A minibinder for molybdopterin-guanine dinucleotide biosynthesis protein B

Our target is this protein from Oxalobacteraceae, possibly a single domain of it: MTAPVLGIAGWSGSGKTALLEYVLPRLSSQGLRINVIKHTHHEPSSEDRRKDSFRLHAAGAAKVLVASSSRGREPDLDKLLRCQSATDLILVEGFKNAPIPKLEIYRPGLGEPALYPHDSHVIAVATDSPPPRIVRQRLIWLDIQKPAQVLSWIQLYIGMQMCEMQMRPVQQAVIL

We start from a 69-residue binder with two helices: MDLESLKIVVKAQKEFIEEQAKVYEKMVKNGSNSKQAKIHIKALKKFIKDQKEYIEELEKIIKELEKKA

The predicted pose of the binder on its target:
């Protein structure tokens, strides 16, 4: 794998696409090429697929792939990742069960369970409440109501991953 | 909300920020001028600032909970 991968995970209504629409233009303005893979639970119509792709391209994505799970078959994320052309970052919206490093958007008001207690691949949580009682000391907390704060963490993540790929550091950063 | 759990989160996040501040100082001291290094240094500085502000908000919550104890 030649580019950093970061998942954006969370339940429906948590704001995954809205966060992407905020971060993509700001990352793109720094000269980063960003590919987006988006998971949907249903086979989208041609119009729906076109609308999703348009929104993310308009925000600044270099390439957008919309993958669906249907008839009990999940898309093969490993294959999709291997098919990505050379890029600076691959953002994966959805695929909350995939074993990739991910940022969880957690909104307790949705009533859905947090992912991070049972998913060690969650490395940061952006939330709209004070951190709840379940604690992992390697987990970074962010305020989703301040998306610039989330962006600064994503930018840090990219920088750490790029340095690791150019070097083989014995002392890997705590984020990873 | 559990007071002890929140204190643990704040402590862990402060420790992470301190480690990142050391990384920042080393990167600035080493004087790397690559485009990637400059981008990384800027992102690290912004992240440290943002996280200090978030920690201050969490510490205010801790103080309010301690007053009720």
């Amino acid at each position: 794998m030649t580019a950093p991968v970061l998942g954006i995970a969370g339940w429906s209504g948590s704001g995954k696409t809205a966060l992407l629409e905020y971060v993509l233009p700001r990352l793109s303005s720094q000269g980063l090429r960003i590919n987006v893979i988006k998971h949907t639970h249903h086979e989208p119509s041609s119009e729906d697929r076109r609308k999703d792709s348009f929104r993310l391209h308009a925000a600044g994505a270099a390439k957008v792939l919309v993958a669906s799970s249907s008839r009990g078959r999940e898309p093969d994320l490993d294959k999709l990742l291997r098919c990505q052309s050379a890029t600076d970052l691959i953002l994966v919206e959805g695929f909350k069960n995939a074993p990739i490093p991910k940022l969880e958007i957690y909104r307790p008001g949705l009533g859905e369970p947090a992912l991070y207690p049972h998913d060690s691949h969650v490395i940061a949580v952006a939330t709209d409440s004070p951190p709840p009682r379940i604690v992992r000391q390697r987990l970074i907390w962010l305020d989703i109501q301040k998306p610039a704060q989330v962006l600064s963490w994503i930018q840090l993540y990219i920088g750490m991953q790029m340095c690791e790929m150019q070097m083989r550091p014995v002392q890997q950063a705590v984020i990873l | 909300m559990d007071l002890e759990s929140l204190k643990i989160v704040v402590k862990a996040q402060k420790e992470f920020i301190e480690e990142q501040a050391k990384v920042y100082e080393k990167m600035v001291k080493n004087g790397s001028n690559s485009k990637q290094a400059k981008i990384h240094i800027k992102a690290l500085k912004k992240f440290i600032k943002d996280q200090k502000e978030y920690i201050e908000e969490l510490e205010k919550i801790i103080k309010e909970l301690e007053k009720k104890a």

The site takes in a target loop from P130 to I140, a strand from W141 to D143, and a helix carrying Q149, W153 and L156. The binder's first helix follows the loop and strand, while its second lies mainly against the target helix. All structures and binding outcomes here come from computation, with nothing measured.

We begin with Q13L/L58I, a large predicted loss. In the first helix, binder Q13 hydrogen-bonds to the backbone of target W141, which a leucine side chain cannot do. L58, in the second, only grazes target P131. The mutant has no reliable placement, and the lost bond is a plausible cause.

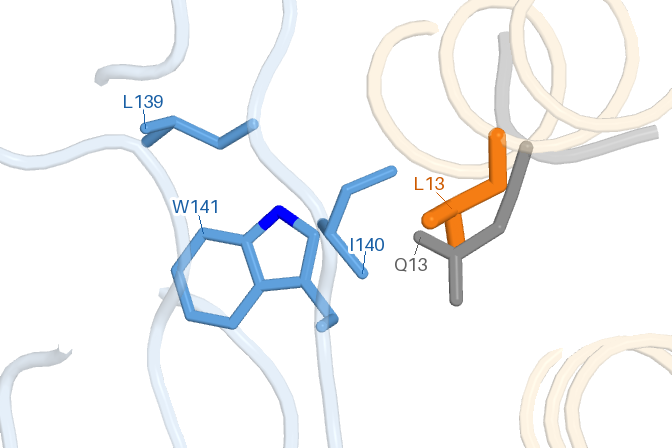
Q13L beside target L139, I140 and W141, with the old side chain gray, the new one orange and target residues blue. In every panel, a dashed line is a polar contact in that particular model; the text goes by what most predictions agree on, which may be fewer bonds.

S5R/Q20M/F47Y/E57L comes out far behind in the prediction, with its position uncertain. It removes binder S5's hydrogen bond to the target R133 backbone and E57's salt bridge to target K146. It also adds a hydroxyl to F47, amid the target's hydrophobic I140, W153 and L156. Any of these could hurt, while Q20 had little contact to lose.

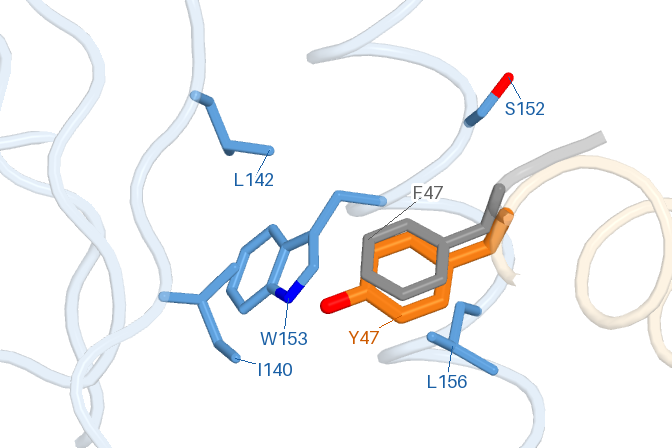
F47Y among target I140, L142, S152, W153 and L156.

With Q13N/L44A, predicted affinity increases. The shorter binder N13 keeps the backbone bond to target W141 and also rests against I140. A44 largely gives up leucine's contact with target L156, which binder F16 now reaches. Smaller side chains may let the helices settle differently, though we cannot divide the credit. This becomes the best design so far.

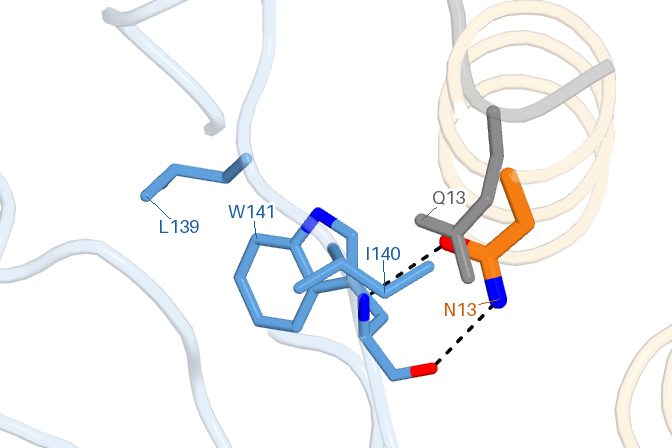
Q13N beside target L139, I140 and W141.

V9F/E19T is predicted to bind much worse, and no dependable arrangement emerges. Binder V9 sits against target P130 and W141, where a phenyl ring may be too bulky. Threonine also removes the charge that pairs binder E19 with target R138.

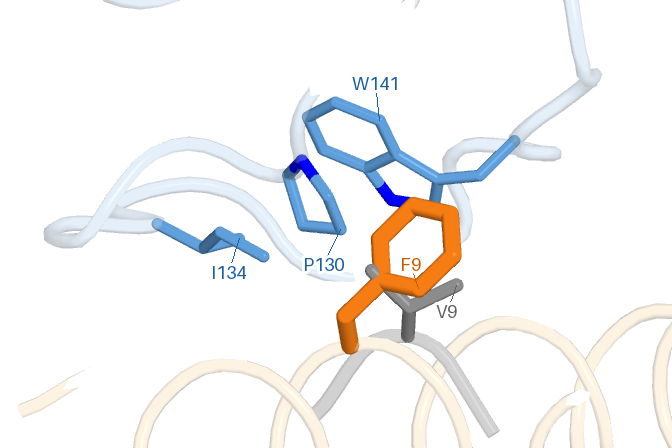
V9F, laid onto the earlier pose, with target P130, I134 and W141.

S5L/F47W is predicted to destabilize the complex severely, leaving its geometry unclear. Leucine cannot make binder S5's bond to the target P131 backbone. Binder F47 is already surrounded by target I140, S152, W153 and L156, so tryptophan may overfill the space.

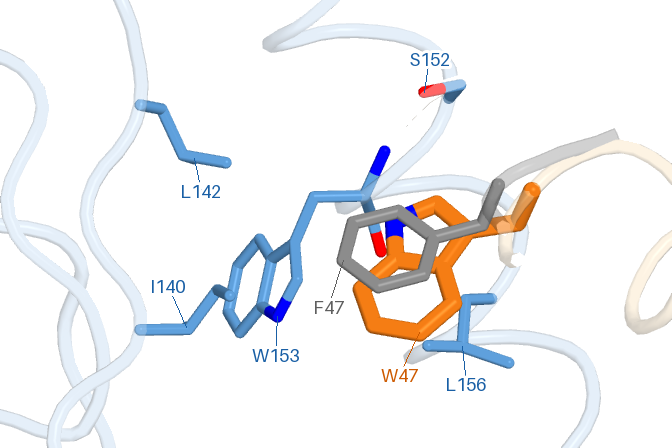
F47W, laid onto the earlier pose, with target I140, L142, S152, W153 and L156.

For V9P/F16M/Q36M/Y54E, predicted affinity decreases sharply and the binder finds no convincing position. Proline can disrupt the first helix, F16 loses its ring beside target I140 and L156, and Q36 loses its amide beside target Q166. Replacing Y54 puts a negative charge where a ring lay against target L142, Q149 and the acidic D143.

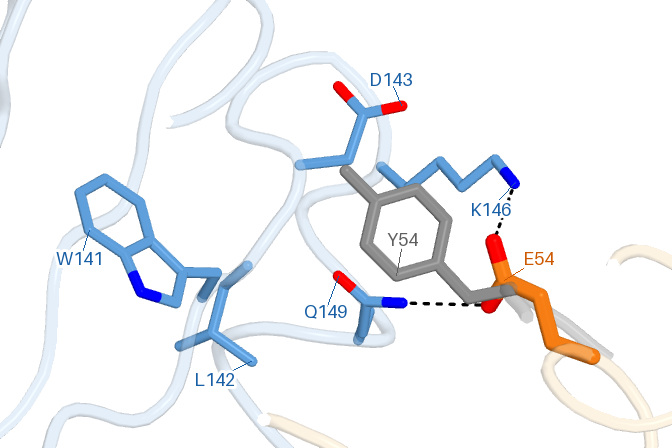
Y54E near target W141, L142, D143, K146 and Q149.

M1K/F16N brings a large predicted loss. At the binder's tip, K1 retains little of methionine's contact with target P130. N16 bonds to the target L139 backbone but abandons I140 and L156, and the binder shifts. A new hydrogen bond apparently does not repay the lost hydrophobic contact.

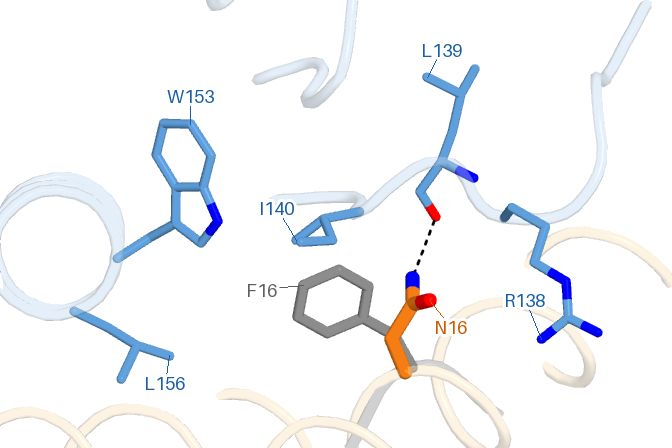
F16N with target R138, L139, I140, W153 and L156.

I8W/N13L falls far behind in the prediction, without a trustworthy placement. Tryptophan adds bulk where binder I8 meets target I134. Leucine at 13 again removes the side chain's bond to the target W141 backbone, strengthening our suspicion that this position needs a polar group.

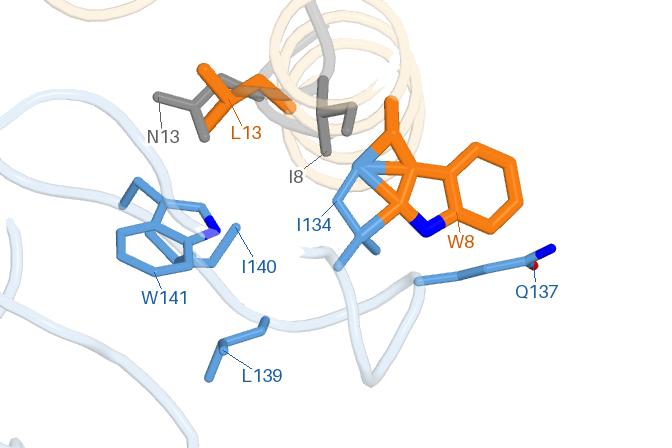
N13L and I8W with target I134, Q137, L139, I140 and W141.

F16L/E19M is predicted to bind far worse, and its orientation is unresolved. Leucine keeps binder position 16 hydrophobic, but may cover target I140 and L156 less well than a ring. Methionine simultaneously forfeits the salt bridge to target R138.

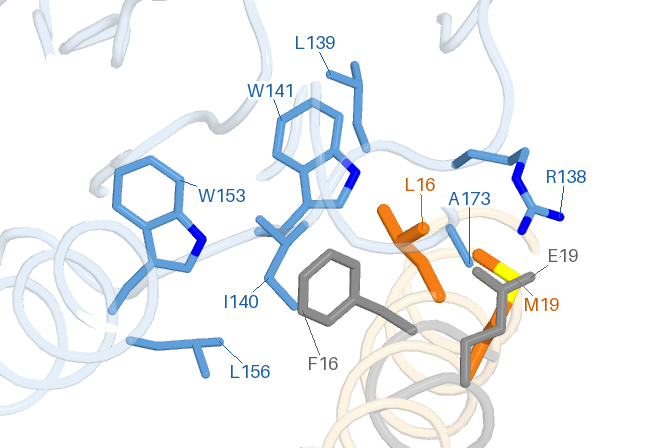
F16L and E19M, laid onto the earlier pose, near target R138, I140, W153 and L156.

F16V/E19Y/F47L/E57Y is predicted to destabilize the complex greatly. Both binder phenylalanines facing target I140 and L156 shrink, and the salt bridges to target R138 and K146 lose their acidic partners. With no credible model of the complex, we cannot separate these costs.

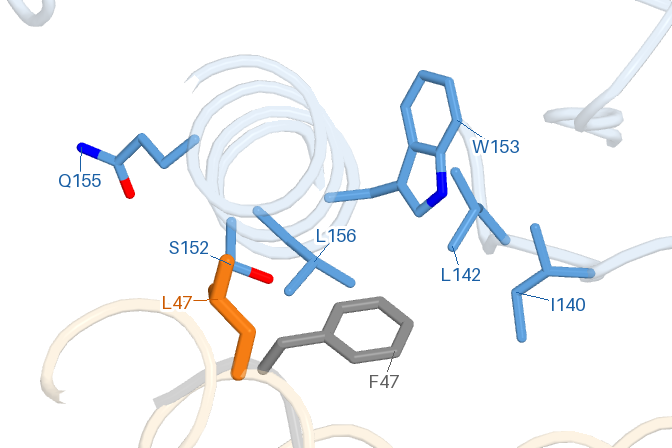
F47L, laid onto the earlier pose, near target I140, L142, W153 and L156.

N13Q/E57D comes out behind in the prediction. Restoring binder Q13 preserves the bond to target W141 but loses contact with I140, while D57 still pairs with target K146. This suggests that asparagine's length suits position 13, although the shorter acid may contribute too.

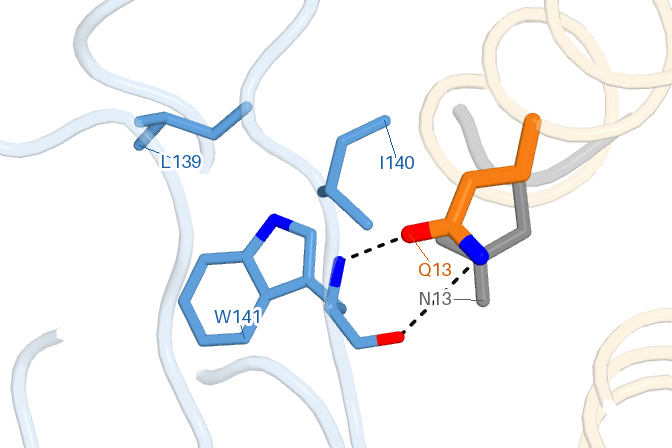
N13Q beside target L139, I140 and W141.

I8Q/A12N yields a predicted gain. Binder A12 scarcely reached the target, whereas N12 hydrogen-bonds to the backbone of target R136 and L139 and lies against Q137 and R138. An amide is well suited to a loop's exposed backbone. Binder position 8, meanwhile, trades target I134 for V135. We carry both substitutions forward.

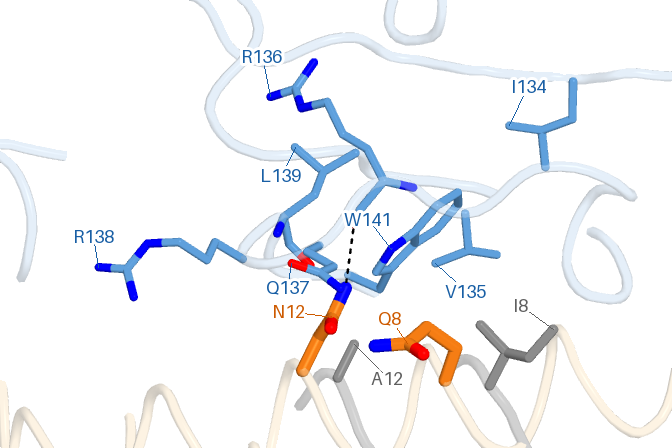
A12N and I8Q along the target loop from I134 to L139, with W141.

S5A/E57K leaves predicted affinity about the same. Binder A5 rests on target R133 in place of serine's backbone bonds to P132 and R133. K57 pairs with target D143, where glutamate paired with K146. With both charges nearby on the target, either sign may find a partner. We keep the previous design.

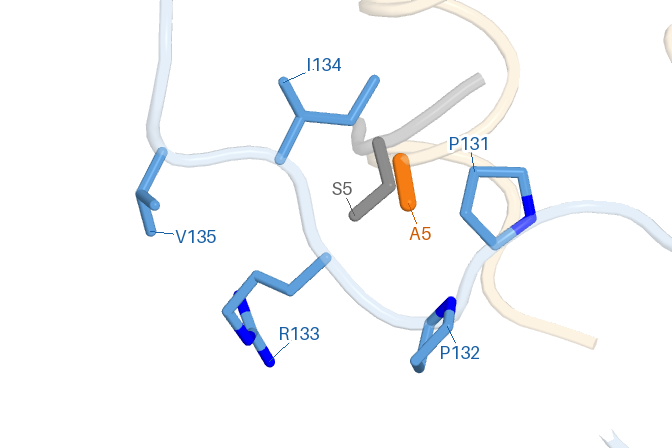
S5A beside the target loop from P131 to V135.

M1P/S5A/L6T/E56K is predicted to bind better. Binder P1 and T6 maintain the contacts with target P130 and P131, A5 nestles against target R133 and V135, and position 56 has no lasting contact before or after. Farther along, binder F16 reaches target W153 and F47 reaches Q149. S5A brought no gain in its previous pairing, and these contacts single out no cause. This is now the best design so far.

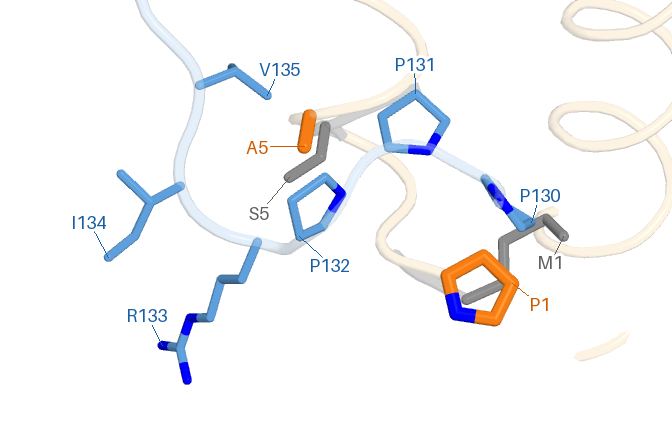
S5A and M1P beside the target loop from P130 to V135.

With V9Y/A43S/K46Y/I61A, predicted affinity decreases steeply. Binder Y9 adds a bond to the target I134 backbone, and Y46 lies against target A148 and S152. But S43 loses target S152, A61 loses P130, and binder T6 and N13 stop resting on P131 and W141, respectively. The larger ring at 9 may be displacing its neighbors.

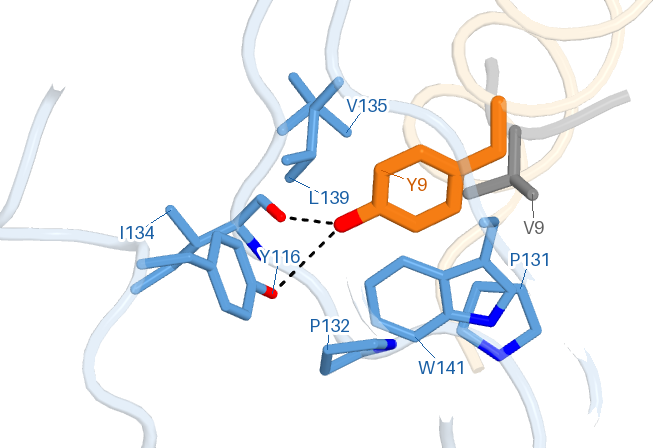
V9Y near target P131, I134, V135 and W141.

K35H/K68A makes essentially no predicted difference and is not kept. Binder position 35 moves its hydrogen bond from the backbone of target G31 to that of Q30, seemingly an even exchange. Position 68 stays clear of the target.

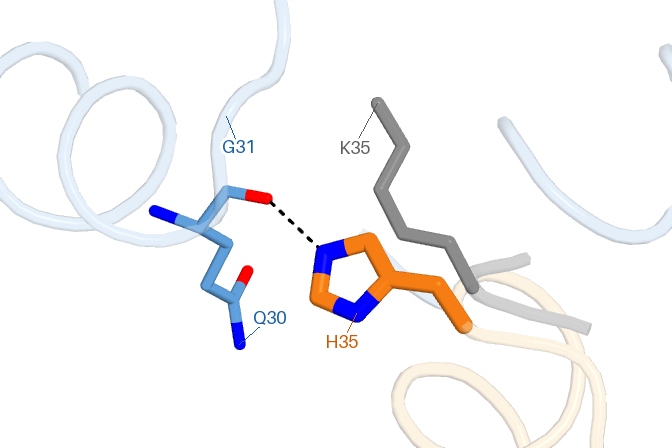
K35H beside target Q30 and G31.

N12M/H40Y comes out about level in the prediction. Binder M12 gives up the loop hydrogen bonds and leans on target V135 and Q137, while Y40 extends beyond target L156 to G159, M160 and M165. A gain in one place may offset a loss in the other. Neither substitution is retained.

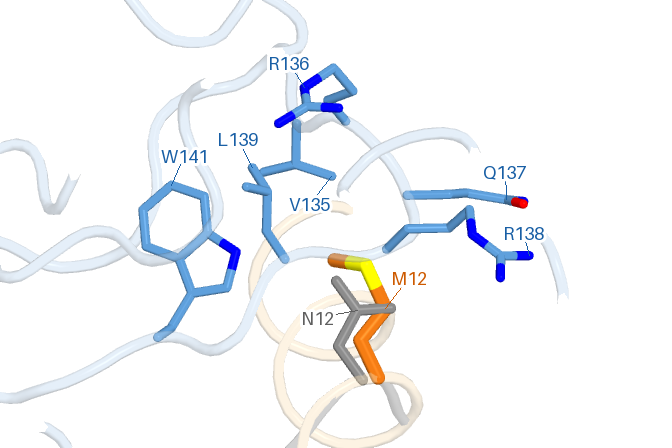
N12M beside the target loop from V135 to L139, with W141.

The best design overall therefore carries M1P/S5A/L6T/I8Q/A12N/Q13N/L44A/E56K. It is predicted to bind far better than the start, with a confidently modelled interface: PDLEATKQVVKNNKEFIEEQAKVYEKMVKNGSNSKQAKIHIKAAKKFIKDQKEYIKELEKIIKELEKKA

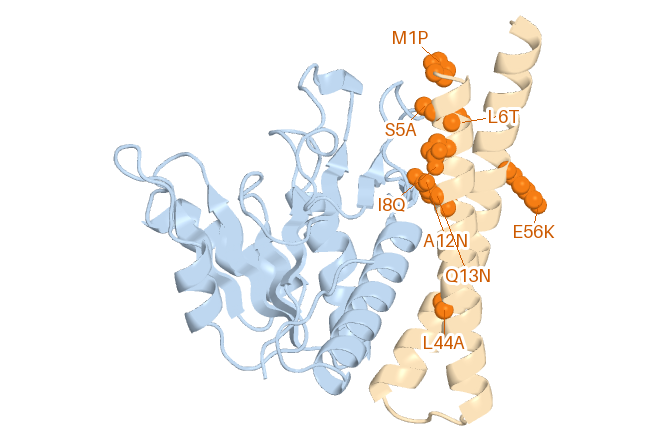
The final complex, with the target pale blue, the binder pale orange and side chains that differ from the start as orange spheres.

So what does this target want? Since the substitutions all came in groups, each preference is an inference. The predictions favor phenylalanines at binder positions 16 and 47, covering the hydrophobic surface around target I140, W153 and L156. They favor short amides at 12 and 13 to bond with the backbone from R136 to W141, although methionine at 12 is tolerated alongside Y40. Compact residues at 5 and 9 suit the target loop, Y54 covers the strand, and position 57, between target D143 and K146, appears to accept either charge.

The predictions argue against leucine at 13, rings at 9, and replacing either phenylalanine, even with another aromatic. Mutants that removed the acid at 19 also fared badly, though always alongside another suspect substitution. Above all, they caution against adding contacts at the expense of those already holding the two helices in place.